What a nanobody needs to hold a MobA-like NTP transferase domain

The target is a MobA-like NTP transferase domain-containing protein from Bacillota, and its sequence is: MDIALIYMASGRGRRFGSNKLLYALNGRPLYQYGFIQLQEAARLLHRQEDMCCRLWVVSPYEEILDWCRKQGACVQKNSQAAEGMAASVRLGTACAGTAGAYAFFAADQPFIQGQTIVFFLRGFIRSGRSLGCMACGPRKGNPAIFLARYRPKLLALQGDTGGRQILRDHSEEVWYFSAAAEELQDIDTREDLKQALKML
The starting binder is a nanobody, with residues numbered straight along the chain: EVQLVESGGGLVQPGGSLRLSCTTSTSLRSFSYLGWYRQAPGKQRELVASINPNDYTIYADSMKGRFTISRDNARNTVFLEMNNLTTEDTAVYYCNAFRYARRRRFGKYWGQGTQVTVSS

Here is the predicted structure of the unmutated complex.
């Protein structure tokens, strides 16, 4: 199965007052942590399963696009990032083209692990379900994965909602992958950043 | 302090089998995943197999079908069954575990390694 891996690096972080994704966490920009892990996951999947995984990065920020391109990722500029999360999902889905599934990753989750991503993607395929997302107890979040039949719905998303609307609308079709709370942890505030530094 | 202790390495002829064990000082459930890496002389350390608390597994391509990773939670032990070994499997095999630590010392824990030598 070919899986489009879509790294969404479009968020600004209103409560930061600047672009949180470029802010250094222990000397490394926040966006790079998840990207490195996702790239490792793609490498592991390709070698093990003869899977065709292509990594796409969607961002309005040229610095992020330039760095990720140099790492070998396909990149797509999102000039509509200010319109909301739906624009990022639409663009990532469109630029990835036809695939068997679409998996979306947030660039503000610095503790997600590449091996966990592999377990998630393989577990989803084994589940026989059409939708999936990572969870810790009642908390649900990214990554999320959508079989190809949801491509029209992904392309039709509007406003500030991402793929979460589709997951809610089809909750009986969702497979949940249990992961450590830290892997779902995103960085939204400067206090979140301080706590993240304590984990490193 | 997390401790990982490997055992079961040794010398074996091509086509032979070995079973490696890794015993941890803490519950296996405390780790996000555990597994085995190996390092041949002059090469980078590479993943061999990994297992998570839900018994999902990862195997490197060259080990698929020949190696089996499993765990015994009651004994805090992870196993690697290695069959049909070839000289290319000669390496030091390291147990590895990953978890989030409360005092900002999250990370990967490594055993000291056990030598596997496949030679006729």
Every structure and every binding outcome discussed here is computed from modelled complexes of the two proteins, not measured.

Begin with the binder's Tyr100, in the third binding loop, CDR3. Its side chain hydrogen-bonds to the backbone of the target's Phe111 and packs against Phe111, Ala180, Glu182, Glu183 and Met199. Is complex formation with the target favoured or disfavoured by lysine in place of Tyr100?
Result: Disfavoured, by prediction, and the parent stays as it was. Lys100 keeps only Ala180. A new salt bridge from the binder's Glu46 to the target's Arg47 does not make up for that. Lysine has no aromatic ring, which probably explains the lost packing.

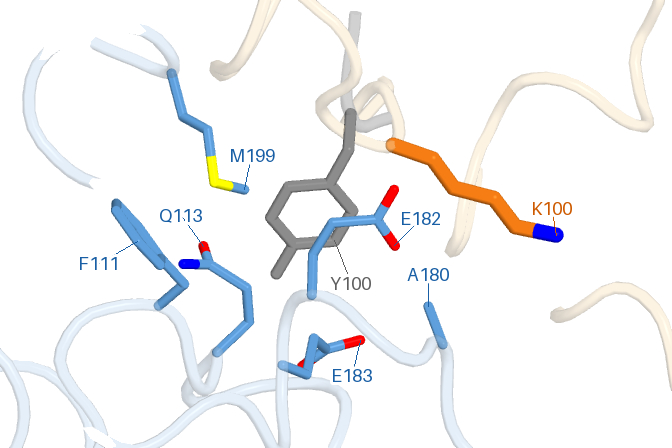
Lysine in place of Tyr100, with the old side chain in gray, the new one in orange and the target's Phe111, Gln113, Ala180, Glu182, Glu183 and Met199 in blue. These views use one predicted model apiece and draw its polar contacts as dashes; only those that persist from model to model count as bonds in the text.

Move to CDR2, where the binder's Asn52 packs against the target's Phe119. Phenylalanine would set one aromatic ring near another. So, is phenylalanine in place of Asn52 bad news for binding?
Result: Yes, predicted binding suffers badly, and the edit is dropped. The model settles on no reliable arrangement, so there are no new contacts to interpret. A likely reason is size: phenylalanine is much bulkier than asparagine.

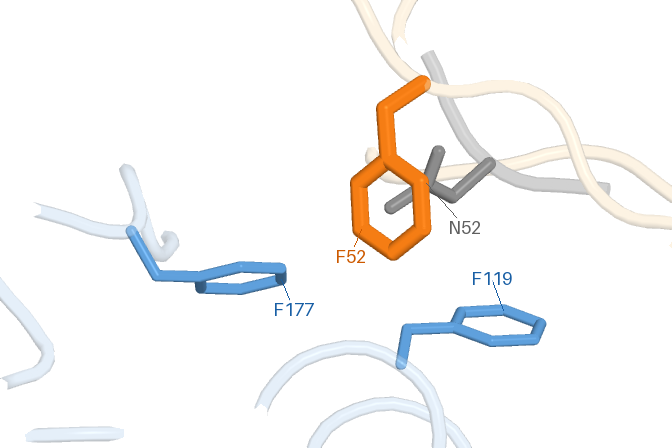
Phenylalanine in place of Asn52, with the target's Phe119 and Phe177.

Back to Tyr100, with its hydrogen bond to the backbone of Phe111 and its wide packing. Phenylalanine keeps the ring but loses the hydroxyl, and with it that hydrogen bond. How is binding affected by phenylalanine in place of Tyr100?
Result: Positively, according to the prediction. The edit is kept, and the parent now carries Phe100. The ring still packs against all five target residues. Perhaps burying the polar hydroxyl cost more than its hydrogen bond returned.

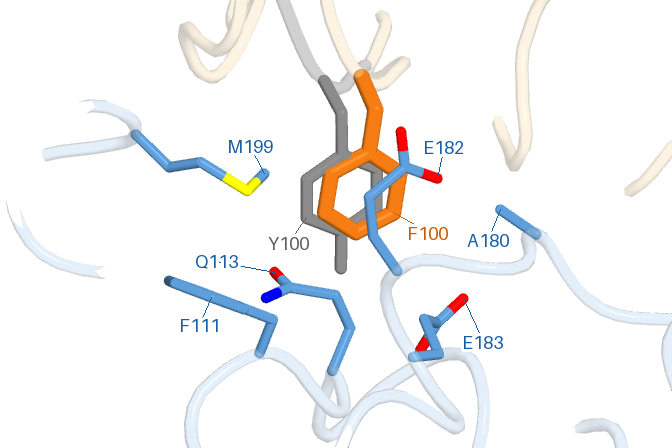
Phenylalanine in place of Tyr100, with the target's Phe111, Gln113, Ala180, Glu182, Glu183 and Met199.

The next step makes two edits. In CDR2, the binder's Tyr56 packs against the target's Phe119, Gly123, Arg126, Trp175 and Phe177; in CDR3, Phe98 packs against Gln113. Is complex formation favoured or disfavoured by methionine in place of Tyr56 together with threonine in place of Phe98?
Result: Strongly disfavoured, the model predicts, and neither edit is kept. Met56 holds only Phe119, Thr98 holds nothing steadily, and the binder shifts on the target. Tyr33 gains contact with Thr116, but Phe100 loses Phe111 and Met199. Both edits remove an aromatic ring, a plausible cause, though the step cannot say which matters more.

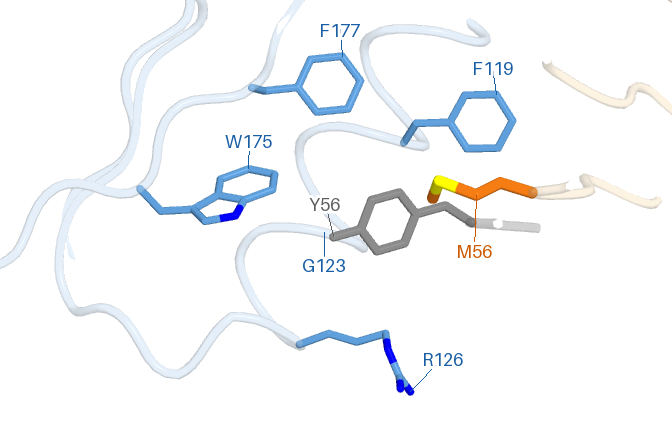
Methionine in place of Tyr56, with the target's Phe119, Gly123, Arg126, Trp175 and Phe177.

Now consider Ser50, a small CDR2 residue whose side chain hydrogen-bonds to the target's Gln115. Aspartate is also fairly small and can also hydrogen-bond, but it brings a negative charge. Is aspartate in place of Ser50 bad news for binding?
Result: Yes, very bad news in the prediction, and the parent is unchanged. No trustworthy pose emerges, so the contacts cannot tell us why. One inference is that a charge is costly to bury here.

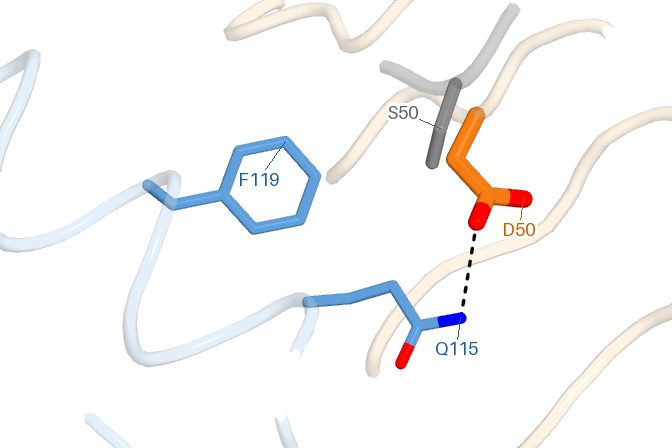
Aspartate in place of Ser50, with the target's Gln115 and Phe119.

Two edits again. The binder's Ile51, in CDR2, only grazes the target's Phe119, while Phe100 packs against Phe111, Ala180, Glu182, Glu183 and Met199. How is binding affected by tryptophan in place of Ile51 together with histidine in place of Phe100?
Result: Very negatively, by prediction, and both edits are set aside. The model is unsure where the binder sits, so neither new side chain can be assigned contacts. Tryptophan's bulk and histidine's polarity are both possible causes, and this step does not separate them.

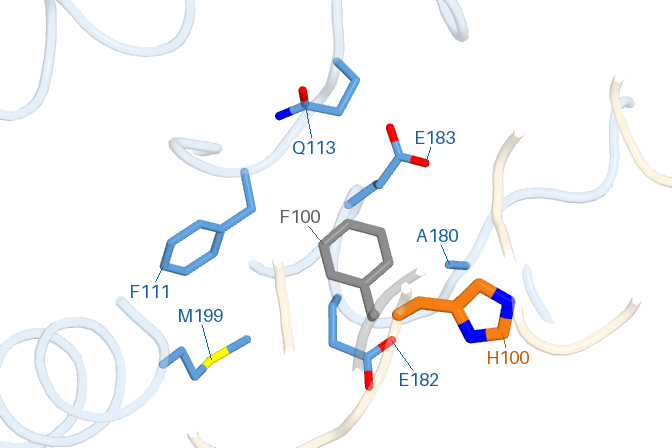
Histidine in place of Phe100, with the target's Phe111, Gln113, Ala180, Glu182, Glu183 and Met199.

Return to Ser50 and its hydrogen bond to Gln115. This time the replacement is large, aromatic and uncharged. Is complex formation favoured or disfavoured by phenylalanine in place of Ser50?
Result: Strongly disfavoured, as predicted from the model, so serine remains. Again the computed complex is too uncertain to read contacts from. Phenylalanine is far larger than serine and cannot make its side-chain hydrogen bond; either could contribute.

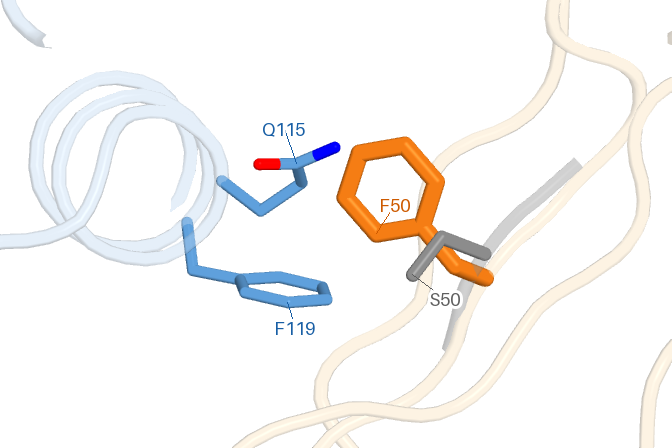
Phenylalanine in place of Ser50, with the target's Gln115 and Phe119.

What about histidine at position 100 by itself? The parent's Phe100 still packs against Phe111, Ala180, Glu182, Glu183 and Met199. Is histidine in place of Phe100 bad news for binding?
Result: Yes, predicted binding falls, though less drastically than when tryptophan at position 51 came with it. Phenylalanine stays. His100 packs only against Ala180. Its neighbours Phe98 and Phe106 pick up contacts with Glu183, Glu182 and Met199, but not enough to compensate. Histidine's ring is smaller and more polar, which probably suits this spot less well.

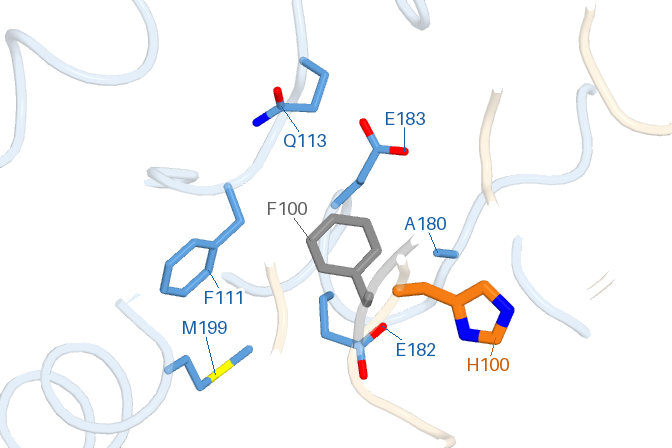
Histidine in place of Phe100 as a single edit, with the target's Phe111, Gln113, Ala180, Glu182, Glu183 and Met199.

Here is another pair. In CDR1, the binder's Tyr33 packs against the target's Gln115 and Phe119. In CDR2, Asn54 has no steady contact. How is binding affected by phenylalanine in place of Tyr33 together with glutamine in place of Asn54?
Result: Positively, the prediction says. Both edits are carried forward, so the parent now has Phe33, Gln54 and Phe100. Phe33 keeps its two contacts and adds Gln113, while Gln54 lightly touches Phe177 and Ser178. Losing a polar hydroxyl may help at position 33, but the gain belongs to the pair, and neither edit can claim it alone.

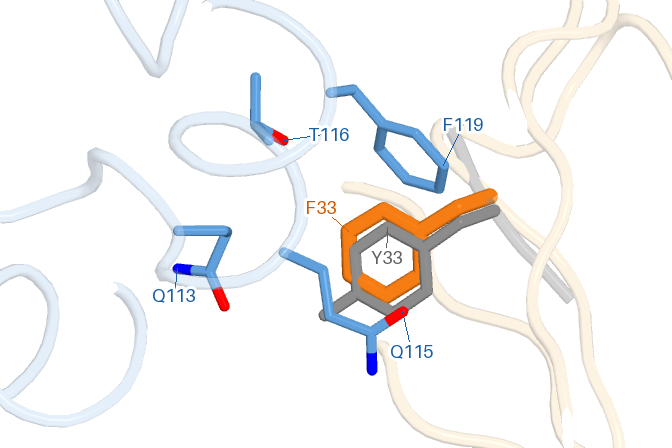
Phenylalanine in place of Tyr33, with the target's Gln113, Gln115, Thr116 and Phe119.

The binder's Ile58, in CDR2, packs against the target's Gln115, Val118 and Phe119. Threonine has a similar branched shape but is smaller and more polar. Is complex formation favoured or disfavoured by threonine in place of Ile58?
Result: Strongly disfavoured, in the model's prediction, and isoleucine stays. No dependable pose is found, so the loss cannot be traced contact by contact. Given the greasy neighbours, the likely cause is lost hydrophobic surface.

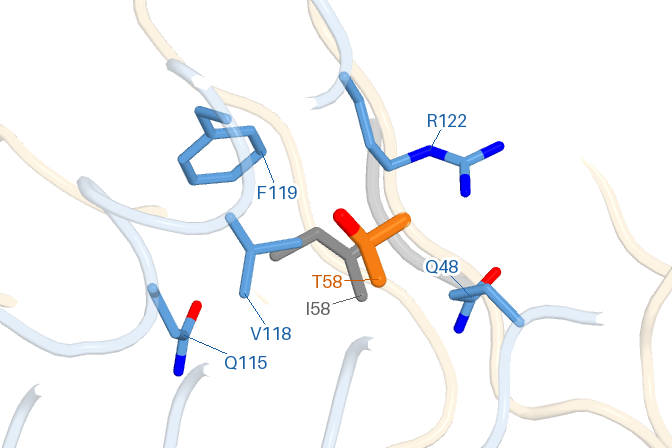
Threonine in place of Ile58, laid onto the earlier design's pose, with the target's Gln48, Gln115, Val118, Phe119 and Arg122.

Gln54 now lightly touches Phe177 and Ser178. Could a larger, aromatic side chain do more there? Is phenylalanine in place of Gln54 bad news for binding?
Result: Yes, binding is predicted to drop sharply, and glutamine is retained. Phe54 finds no steady contact of its own, and Phe100 loses Ala180. An exposed greasy ring without a partner is a plausible liability, but these small contact changes hardly account for so large a fall.

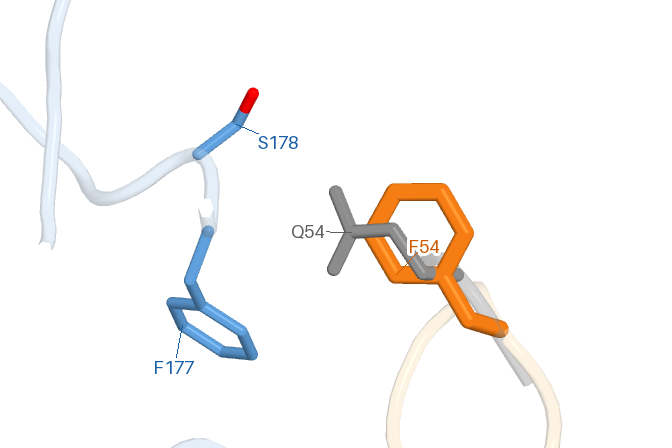
Phenylalanine in place of Gln54, with the target's Phe177 and Ser178.

Look again at Ile58, packed against Gln115, Val118 and Phe119. Leucine is just as hydrophobic and the same size, only branched differently. How is binding affected by leucine in place of Ile58?
Result: It isn't, really, by prediction, and the parent keeps isoleucine. Leu58 still packs against Val118 and Phe119 but gives up Gln115, while the binder's Arg105 gains contact with Lys198. The similar hydrophobic character probably explains the even result.

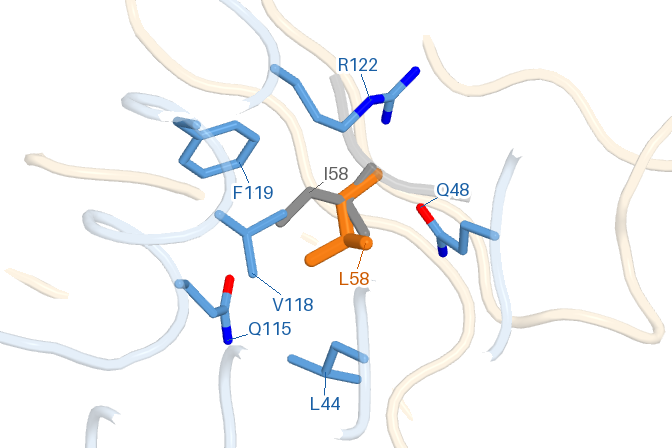
Leucine in place of Ile58, with the target's Leu44, Gln48, Gln115, Val118, Phe119 and Arg122.

In the current parent, Phe100 packs against Phe111, Ala180, Glu182 and Glu183. Tryptophan offers a larger aromatic surface. Is complex formation favoured or disfavoured by tryptophan in place of Phe100?
Result: Disfavoured, the prediction suggests, so phenylalanine holds its place. Trp100 keeps Phe111 and Glu182 and reaches Met199, but loses Ala180 and Glu183. The larger ring system probably fits this site less neatly.

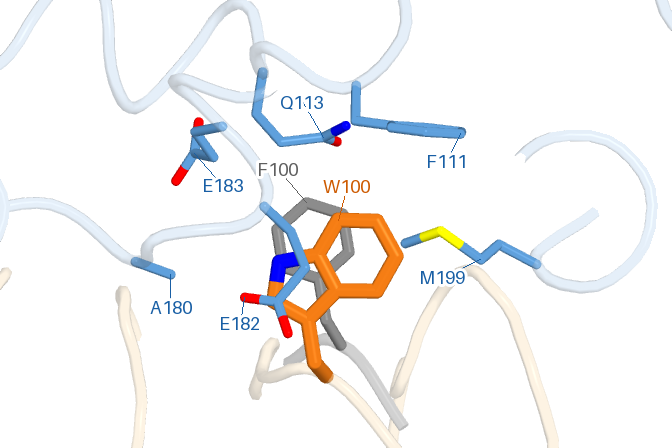
Tryptophan in place of Phe100, with the target's Phe111, Gln113, Ala180, Glu182, Glu183 and Met199.

Ser32, in CDR1, just brushes the target's Ala180 and Glu183. With a glutamate nearby, a positive charge might look attractive. Is lysine in place of Ser32 bad news for binding?
Result: Yes, much weaker binding is predicted, and serine stays. Lys32 packs against Ala180 but forms no salt bridge with Glu183. Meanwhile Tyr56 loses Trp175 and Phe177. The longer, charged side chain may disturb the interface more than it helps.

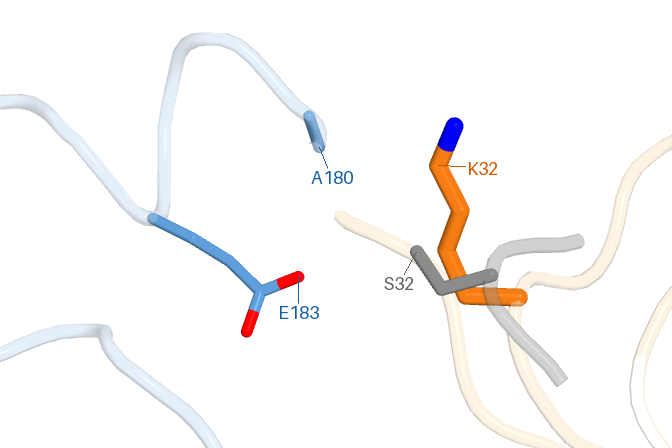
Lysine in place of Ser32, with the target's Ala180 and Glu183.

Two CDR2 edits come together here. Ser50 hydrogen-bonds to Gln115, and Tyr56 packs against Phe119, Gly123, Trp175 and Phe177. How is binding affected by isoleucine in place of Ser50 together with phenylalanine in place of Tyr56?
Result: Very negatively, in the computed ranking, and both edits are left out. Phe56 keeps all four of its partners. Ile50 packs against Gln115 and Phe119, but the hydrogen bond from position 50 is gone, and so is the one from the binder's Tyr37 to Gln115. Those losses are a plausible cause, though the pair was not tested apart.

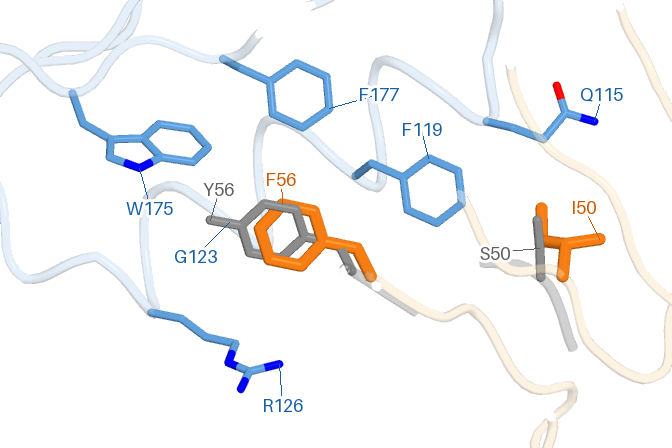
Isoleucine in place of Ser50 and phenylalanine in place of Tyr56, with the target's Gln115, Phe119, Gly123, Arg126, Trp175 and Phe177.

Ile51 has only its faint touch on Phe119. Is complex formation favoured or disfavoured by phenylalanine in place of Ile51?
Result: Strongly disfavoured, by prediction, and isoleucine remains. Phe51 makes the same faint touch, so the contacts do not explain the drop. The added bulk may be hard to accommodate, but that is only a guess.

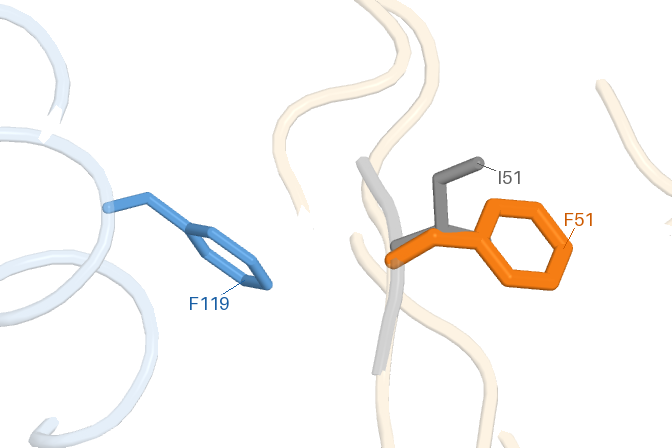
Phenylalanine in place of Ile51, with the target's Phe119.

Near the end of CDR3, the parent's Phe106 has no steady contact with the target. Glutamine would swap a greasy ring for a polar chain. Is glutamine in place of Phe106 bad news for binding?
Result: No, good news: predicted binding rises, and Gln106 joins the parent. Its backbone, not its side chain, now hydrogen-bonds with the backbone of Met199. Nearby, the binder's Arg104 forms a salt bridge with Glu182, and Tyr56 regains Arg126. The new pairing of opposite charges probably contributes.

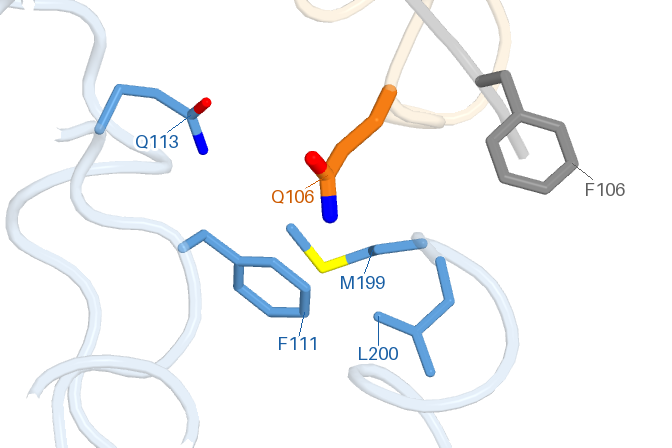
Glutamine in place of Phe106, with the target's Phe111, Gln113, Met199 and Leu200.

With Gln106 in place, the leucine question can be asked afresh. Ile58 still packs against Gln115, Val118 and Phe119. How is binding affected by leucine in place of Ile58 in this new parent?
Result: Hardly at all, the prediction says, so isoleucine stays. Leu58 again keeps Val118 and Phe119 without Gln115, and Arg105 gains Met199. As before, similar size and greasiness are the likely reason.

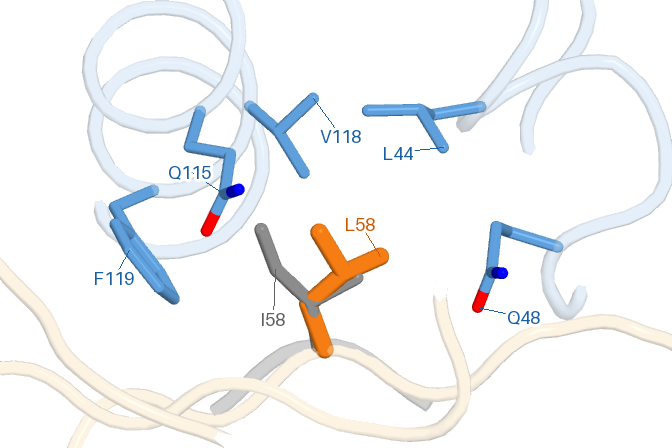
Leucine in place of Ile58 in the parent with Gln106, with the target's Leu44, Gln48, Gln115, Val118 and Phe119.

The best design overall is therefore the parent carrying Phe33, Gln54, Phe100 and Gln106, and it is predicted to bind far better than the starting nanobody: EVQLVESGGGLVQPGGSLRLSCTTSTSLRSFSFLGWYRQAPGKQRELVASINPQDYTIYADSMKGRFTISRDNARNTVFLEMNNLTTEDTAVYYCNAFRFARRRRQGKYWGQGTQVTVSS

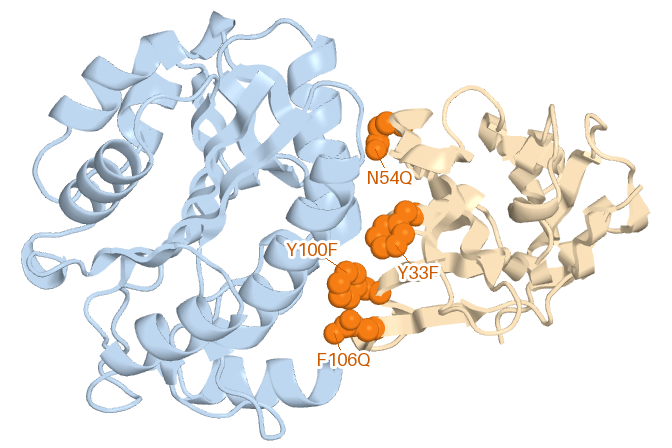
The whole final complex, with the target in pale blue, the binder in pale orange and the side chains that differ from the start as orange spheres.

What, then, does this target want from a binder? At position 100, the predictions favor phenylalanine, which packs beside Phe111, Ala180, Glu182 and Glu183; tyrosine, lysine, histidine and tryptophan all fare worse. At position 58, they favor a medium-sized hydrophobic residue against Val118 and Phe119: isoleucine and leucine are equivalent, and threonine is not.

At position 50, serine, with its hydrogen bond to Gln115, is the safe choice. Aspartate and phenylalanine each do great harm, and isoleucine fails in company with another edit. Extra bulk is also best avoided at positions 51 and 52, where phenylalanine is strongly disfavoured. Phenylalanine is a poor replacement for glutamine at 54 too, and lysine for serine at 32.

Tyrosine at position 56 covers Phe119, Gly123, Arg126, Trp175 and Phe177, and phenylalanine at 98 packs against Gln113. Keeping both is prudent, although their replacements were tried only in combinations. Phenylalanine at 33 comes with the same caution, since its benefit is shared with glutamine at 54. Finally, glutamine at 106 is favored, in a model where Arg104 pairs with Glu182. The broad lesson is to match size and polarity position by position: an added ring or charge does not help merely because a ring or an opposite charge lies nearby.